# A Minibinder Interface on Homoserine O-Acetyltransferase

A loop valine, set among lysines and arginines, is the most distinctive residue of this site on homoserine O-acetyltransferase from Liquorilactobacillus. It offers a helical, 63-residue minibinder a nonpolar foothold on a largely basic surface. All structures and effects on binding described here are computed, and are best read as plausible estimates, not measurements.

Target sequence: MKQKLLILNLMPNKLETEKQLNYVFKNNNENLEKTYIYLGTHHFKSIQPQSVKERYRSFKEIKFDYYDGLIVTGAPIEHIPFTEVDYWVEFKQLIEWTKKHCKKALLLCWAAQAGMYCIAKVPKRVCKEKLFGIYELTTYTTQHVLLQGMDDNICMPFSRYSTNEAKDLKPEKFNIIANSSIAGPTIIETKDRQFTFITGHPEYETQTLDQEYQRDLSKKRKIKQPVNYYTGCGNKVINTWSGYSQQLFQNWLGTL

Starting binder sequence: MTEEQLQFLDESVYRLRQLQLQLEDYEDETAENGVDTSKEVDEAKDLIDEVIDAIYDIMKALS

Folding the sequences together gives this model.
Amino acid sequence: MKQKLLILNLMPNKLETEKQLNYVFKNNNENLEKTYIYLGTHHFKSIQPQSVKERYRSFKEIKFDYYDGLIVTGAPIEHIPFTEVDYWVEFKQLIEWTKKHCKKALLLCWAAQAGMYCIAKVPKRVCKEKLFGIYELTTYTTQHVLLQGMDDNICMPFSRYSTNEAKDLKPEKFNIIANSSIAGPTIIETKDRQFTFITGHPEYETQTLDQEYQRDLSKKRKIKQPVNYYTGCGNKVINTWSGYSQQLFQNWLGTL
Amino acid sequence: MTEEQLQFLDESVYRLRQLQLQLEDYEDETAENGVDTSKEVDEAKDLIDEVIDAIYDIMKALS
């Protein structure tokens, strides 16, 4: 029987994000019944293809249904305080709704930070310089179900001007599964394990950070090259993270 | 320093960075109309960076 997966896609390029998610789902795609949704109060600036408009359902349309899992993508709004985001009230309603309608939830990057704020008022803290590159994670144990099949060289892409601090993650509400001395907590779950938060970009493709770097250069932003990303041969990149990302998503899907 | 005071400083930096993005949009719009504002926008973004640095130094002094 297929697992019912709800996906709130907050990214502007819906098809690109679907491609990224399908890549990390890998062979699990055959066992998933995916439902893509949007928030009715989200005012998109980009025009979406007709096929997206026909397939995506609003949160309102599905709010009486039940799902095995929820995935919430990131969003390109990191410089907007949470309460000023146009869909913030509806996002909070979805997080509360999730507690009774989804067995588990996985929140990525912006959504991880927003979700922790919704659940426990965990603040995001501004960084002076962009956290930009591939960072190794430190884990406290290899026995956690989400870390099954991984060695101790787990790494993940990051691209943000904000962080969360371990001191703001109350141990009575959260378990920190993985951390980075530079990026802060990177994989977190609630005590009941219903919500999992990943503060990086495990779904990023090989060239995504290069594309962001070139865009920032074209805008004359003060930006350094992404760390641990380029080889010594110009723009050549070896993808060191996607295998860990696929395993992480496989492990999470196995908990549904 | 209270959490509310720290929140104010964090949000001030967020808003200043958002303003830099908005200035980039303004530059693009003027370029579409044949007016080059890149020097003035770059100078404005640099001044905003200096304000951000100053706010960060306040936050660091209070940590």

The valine, target Val126, is initially surrounded by binder Asp10, Val13 and Tyr14 from the first helix and Met59 from the second. Farther along both helices, acidic binder residues meet the target's basic run from Lys219 to Lys222. Each candidate mutates the best binder so far, called the template, and is compared with it.

## 1. Glutamine 18 to asparagine

Here glutamine 18 to asparagine is predicted to keep binding steady. The first-helix glutamine only grazes target His79 and Ile80, whereas the shorter amide rests against His79. Binder Glu24 meanwhile stops packing against target Arg221, so the changes may offset each other. The template is retained.

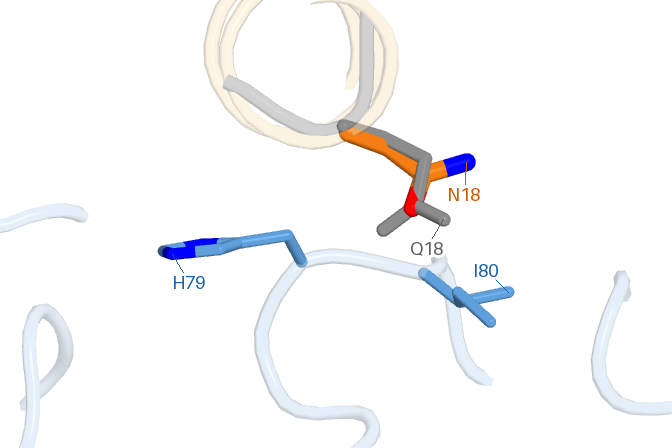
Glutamine 18 to asparagine, with the old side chain in gray, the new in orange, and target His79 and Ile80 in blue. In every panel, a dashed line is a polar contact in that particular model; the text counts only contacts that most of the models share.

## 2. Glutamate 11 to tryptophan

Taken on its own, glutamate 11 to tryptophan appears to disfavor predicted binding strongly. The first-helix glutamate lies against target Pro81, and the mutant cannot be placed reliably on the target. The indole may be too bulky for this spot, and the template keeps glutamate.

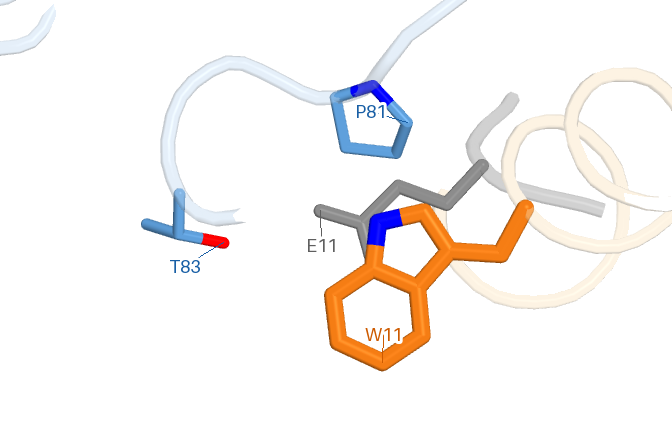
Glutamate 11 to tryptophan, beside target Pro81 and Thr83.

## 3. Tyrosine 14 to glycine and aspartate 49 to tryptophan

Tyrosine 14 to glycine with aspartate 49 to tryptophan reads as a probable loss in predicted affinity. Binder Tyr14 contacts target His79, Pro81, Lys124 and Val126, while Asp49, on the second helix, only brushes target Lys222. Glycine would remove that packing and could weaken the helix, but no dependable complex emerges and the effects cannot be separated. Neither mutation is kept.

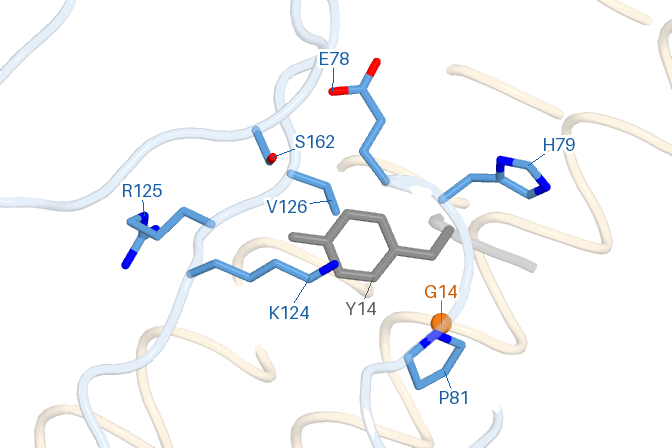
Tyrosine 14 to glycine, among target His79, Pro81, Lys124 and Val126.

## 4. Leucine 21 to methionine and tyrosine 56 to arginine

The computed outcome of leucine 21 to methionine with tyrosine 56 to arginine is a greatly destabilized complex. Binder Leu21 lightly touches target His79 and Arg221, and second-helix Tyr56 leans on target Lys128. Arginine could repel that lysine, although the mutant's position is uncertain and methionine may also contribute. The template stands.

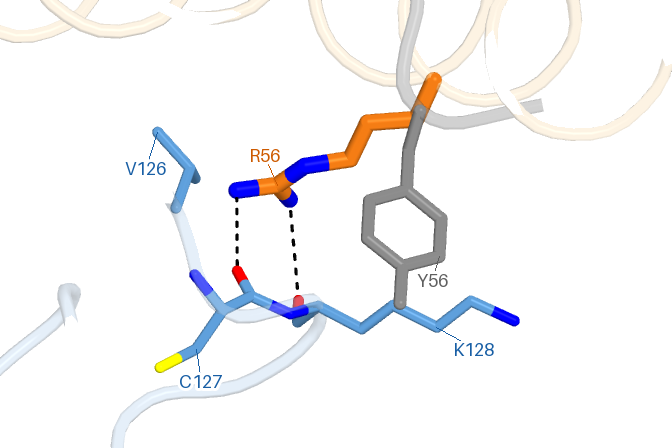
Tyrosine 56 to arginine, with target Val126, Cys127 and Lys128.

## 5. Glutamate 24 to aspartate

Assuming the binder acquires glutamate 24 to aspartate, the complex is expected to be about as stable as before. The shorter first-helix acid loses packing against target Lys219 and Arg221 but keeps the Arg221 salt bridge, while binder Leu21 settles onto target His79. Charge may matter more than reach here. The template keeps glutamate.

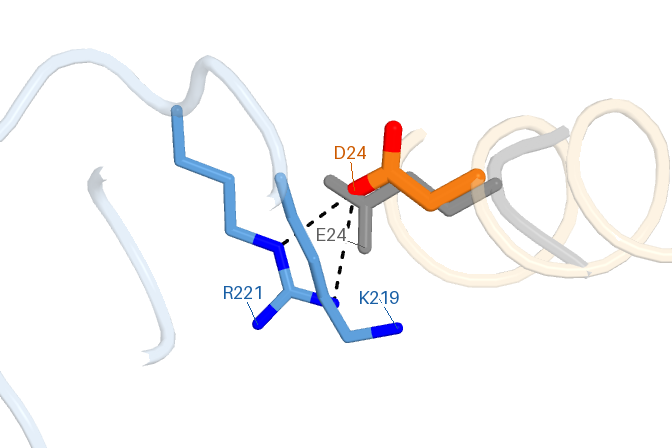
Glutamate 24 to aspartate, near target Lys219 and Arg221.

## 6. Glutamate 3 to aspartate and aspartate 28 to serine

Here glutamate 3 to aspartate with aspartate 28 to serine sharply lowers predicted binding. The original acids, at opposite ends of the first helix, form salt bridges with target Arg125 and Lys219, respectively. Shortening one and neutralizing the other may loosen both ends, though no trustworthy structure shows this. Both mutations are dropped.

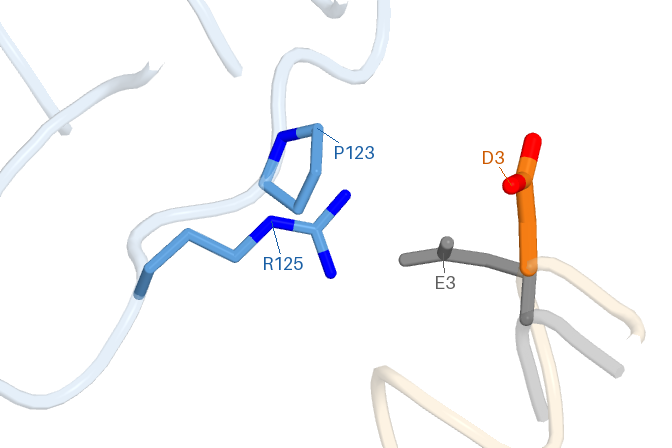
Glutamate 3 to aspartate, near target Pro123 and Arg125.

## 7. Leucine 6 to arginine

Taken on its own, leucine 6 to arginine appears to favor binding in the prediction. Early in the first helix, arginine preserves leucine's packing against target Arg125 and adds a salt bridge to target Glu165. That pairing plausibly outweighs the nearby positive charges of target Arg125 and Lys167. Binder Gln18 and Leu21 also gain packing against target His79. This candidate becomes the template.

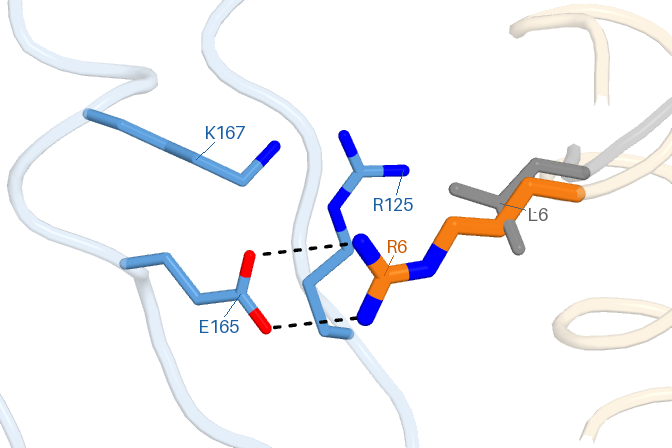
Leucine 6 to arginine, with target Arg125, Glu165 and Lys167.

## 8. Tyrosine 14 to methionine

Tyrosine 14 to methionine reads as a probable gain in modelled affinity. In the current template, tyrosine packs against target His79, Lys124 and Val126 and hydrogen-bonds to the backbone of the latter two. Methionine gives up those bonds but keeps the packing and also reaches target Pro81, suggesting that a flexible nonpolar chain fits better between these loops. Binder Tyr56 gains contact with target Cys127 as well. The mutation is carried forward.

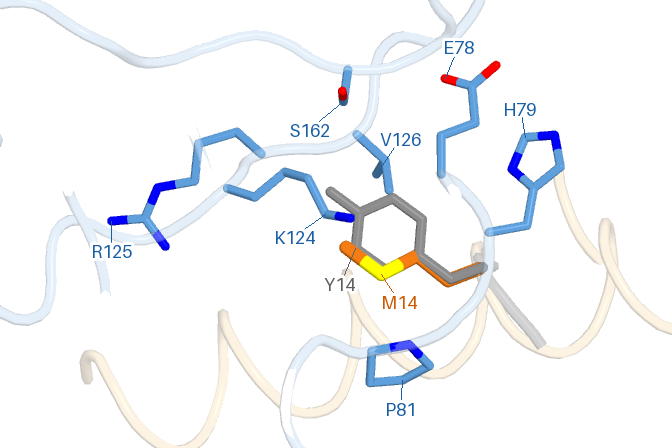
Tyrosine 14 to methionine, among target His79, Pro81, Lys124 and Val126.

## 9. Glutamate 24 to tryptophan and serine 38 to aspartate

The predicted outcome of glutamate 24 to tryptophan with serine 38 to aspartate is a much less stable complex. Tryptophan touches target Arg221 and hydrogen-bonds to the target backbone at Lys219, but forfeits the Arg221 salt bridge. On the second helix, Asp38 pairs with target Lys220, which serine scarcely reaches. Binder Asp42 loses its own bridge to that lysine, and binder Lys45 its hydrogen bond to target Lys219. Together the mutations seem to disrupt a charged network, and neither is retained.

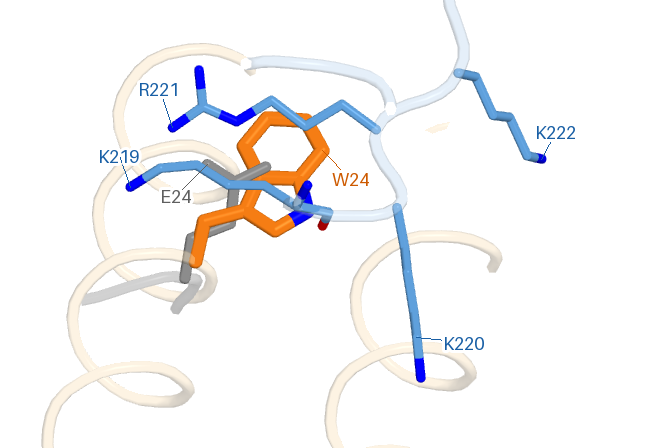
Glutamate 24 to tryptophan, beside target Lys219, Lys220, Arg221 and Lys222.

## 10. Glutamine 18 to glutamate

If the binder acquires glutamine 18 to glutamate, the modelled complex remains about as stable. Both similarly shaped side chains rest on target Ile80, and the added charge finds no partner. The template is unchanged.

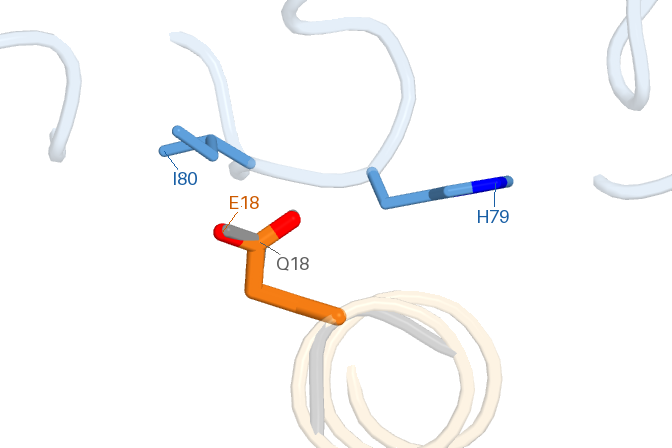
Glutamine 18 to glutamate, with target His79 and Ile80.

## 11. Glutamine 18 to asparagine and tyrosine 56 to phenylalanine

Here glutamine 18 to asparagine with tyrosine 56 to phenylalanine raises predicted binding. Binder residue 18 shifts from target Ile80 to His79. Phenylalanine keeps the ring against target Val126, Cys127 and Lys128 while losing tyrosine's hydrogen bonds to their backbone, so the hydroxyl seems dispensable. Asparagine alone is neutral in the first candidate, which hints at a role for phenylalanine, but the differing templates prevent firm credit. Both mutations enter the template.

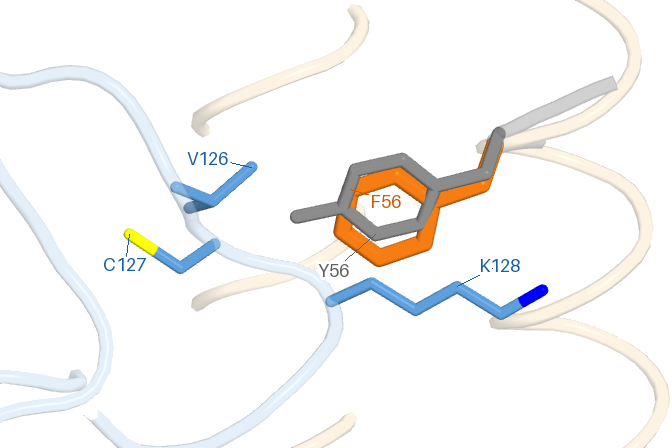
Tyrosine 56 to phenylalanine, with target Val126, Cys127 and Lys128.

## 12. Glutamate 27 to alanine

Taken on its own, glutamate 27 to alanine appears neutral for computed binding. This first-helix position loses its salt bridge to target Lys220, and binder Asp46 loses its bridge to target Lys222. Such pairs may contribute little when water competes for them. The template keeps glutamate.

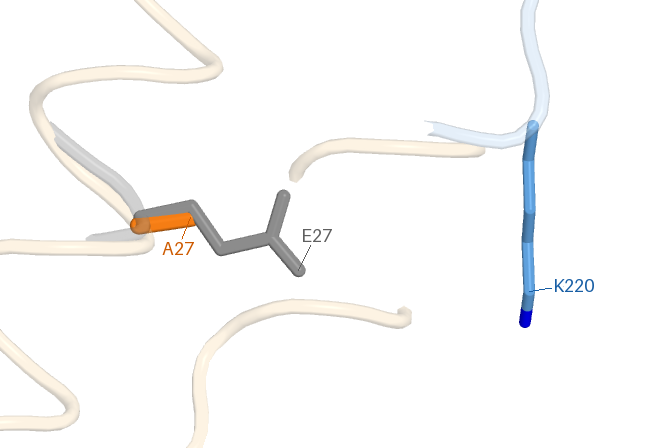
Glutamate 27 to alanine, near target Lys220.

## 13. Leucine 21 to tryptophan

Leucine 21 to tryptophan probably makes no real difference to predicted affinity. The indole maintains this first-helix contact with target His79 and extends to target Arg221. There seems to be room for bulk but little reward for it, and leucine stays.

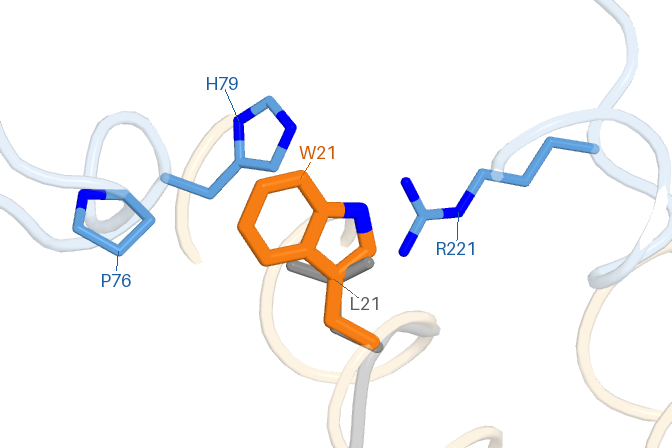
Leucine 21 to tryptophan, with target Pro76, His79 and Arg221.

## 14. Serine 38 to arginine

The computed outcome of serine 38 to arginine is essentially unchanged complex stability. Serine only skims target Lys220, and arginine makes no lasting target contact, perhaps because it can turn away from the like charge. The mutation is not adopted.

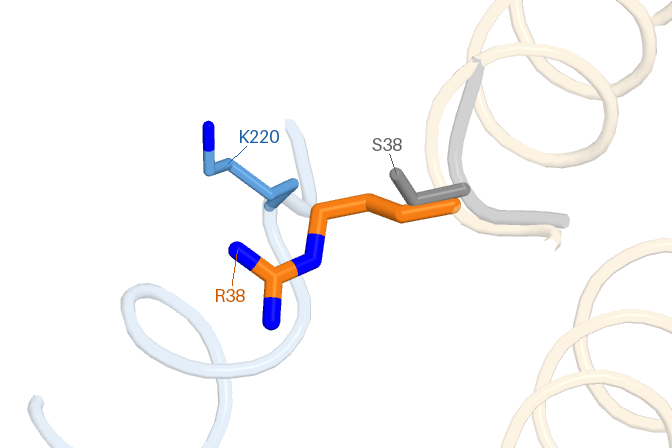
Serine 38 to arginine, near target Lys220.

## 15. Leucine 21 to aspartate and aspartate 42 to tyrosine

Assuming the binder acquires leucine 21 to aspartate and aspartate 42 to tyrosine, the complex is predicted to be about as stable as before. Asp21 exchanges packing against target His79 for a salt bridge with target Arg221. On the second helix, Tyr42 still lies against target Lys220 but cannot pair with its charge, and binder Asp49 loses its bridge to target Lys222. Gains and losses may cancel, and the template stands.

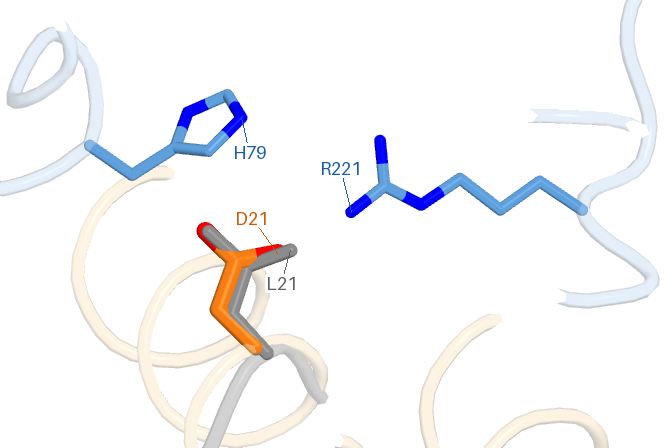
Leucine 21 to aspartate, with target His79 and Arg221.

## The preferred design and its requirements

The best design is candidate 11, predicted to bind far better than the start. It carries leucine 6 to arginine, tyrosine 14 to methionine, glutamine 18 to asparagine and tyrosine 56 to phenylalanine.

Final binder sequence: MTEEQRQFLDESVMRLRNLQLQLEDYEDETAENGVDTSKEVDEAKDLIDEVIDAIFDIMKALS

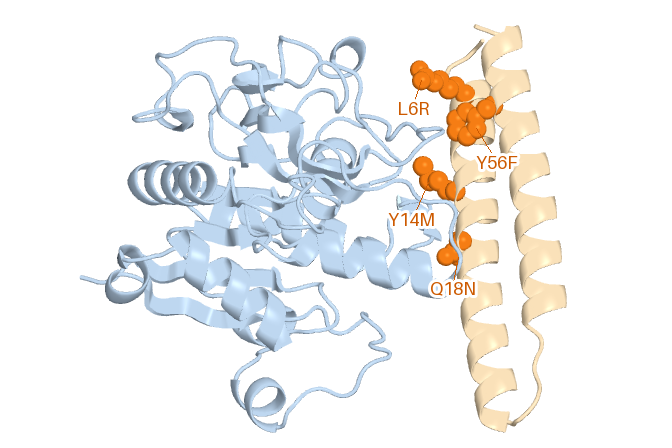
The final complex, with the target in pale blue, the binder in pale orange, and side chains that differ from the start as orange spheres.

The predictions favor nonpolar packing around target Val126, supplied by binder Val13, a flexible methionine at 14 and an aromatic ring at 56. They also favor arginine at 6, which reaches target Glu165. Binder Asp10 and Arg17 hydrogen-bond to the backbone of the valine's loop, and Arg15 pairs with target Glu84, although no candidate tests these positions.

Acids appear to suit binder positions 3, 24 and 28, opposite target Arg125, Arg221 and Lys219, respectively. Either acid serves at 24, while the evidence against altering these positions otherwise comes only from paired mutations. Positions 18, 21, 27 and 38 each tolerate the single mutations tried. The predictions discourage tryptophan at 11 and, with less certain attribution, glycine at 14, arginine at 56 and tryptophan at 24.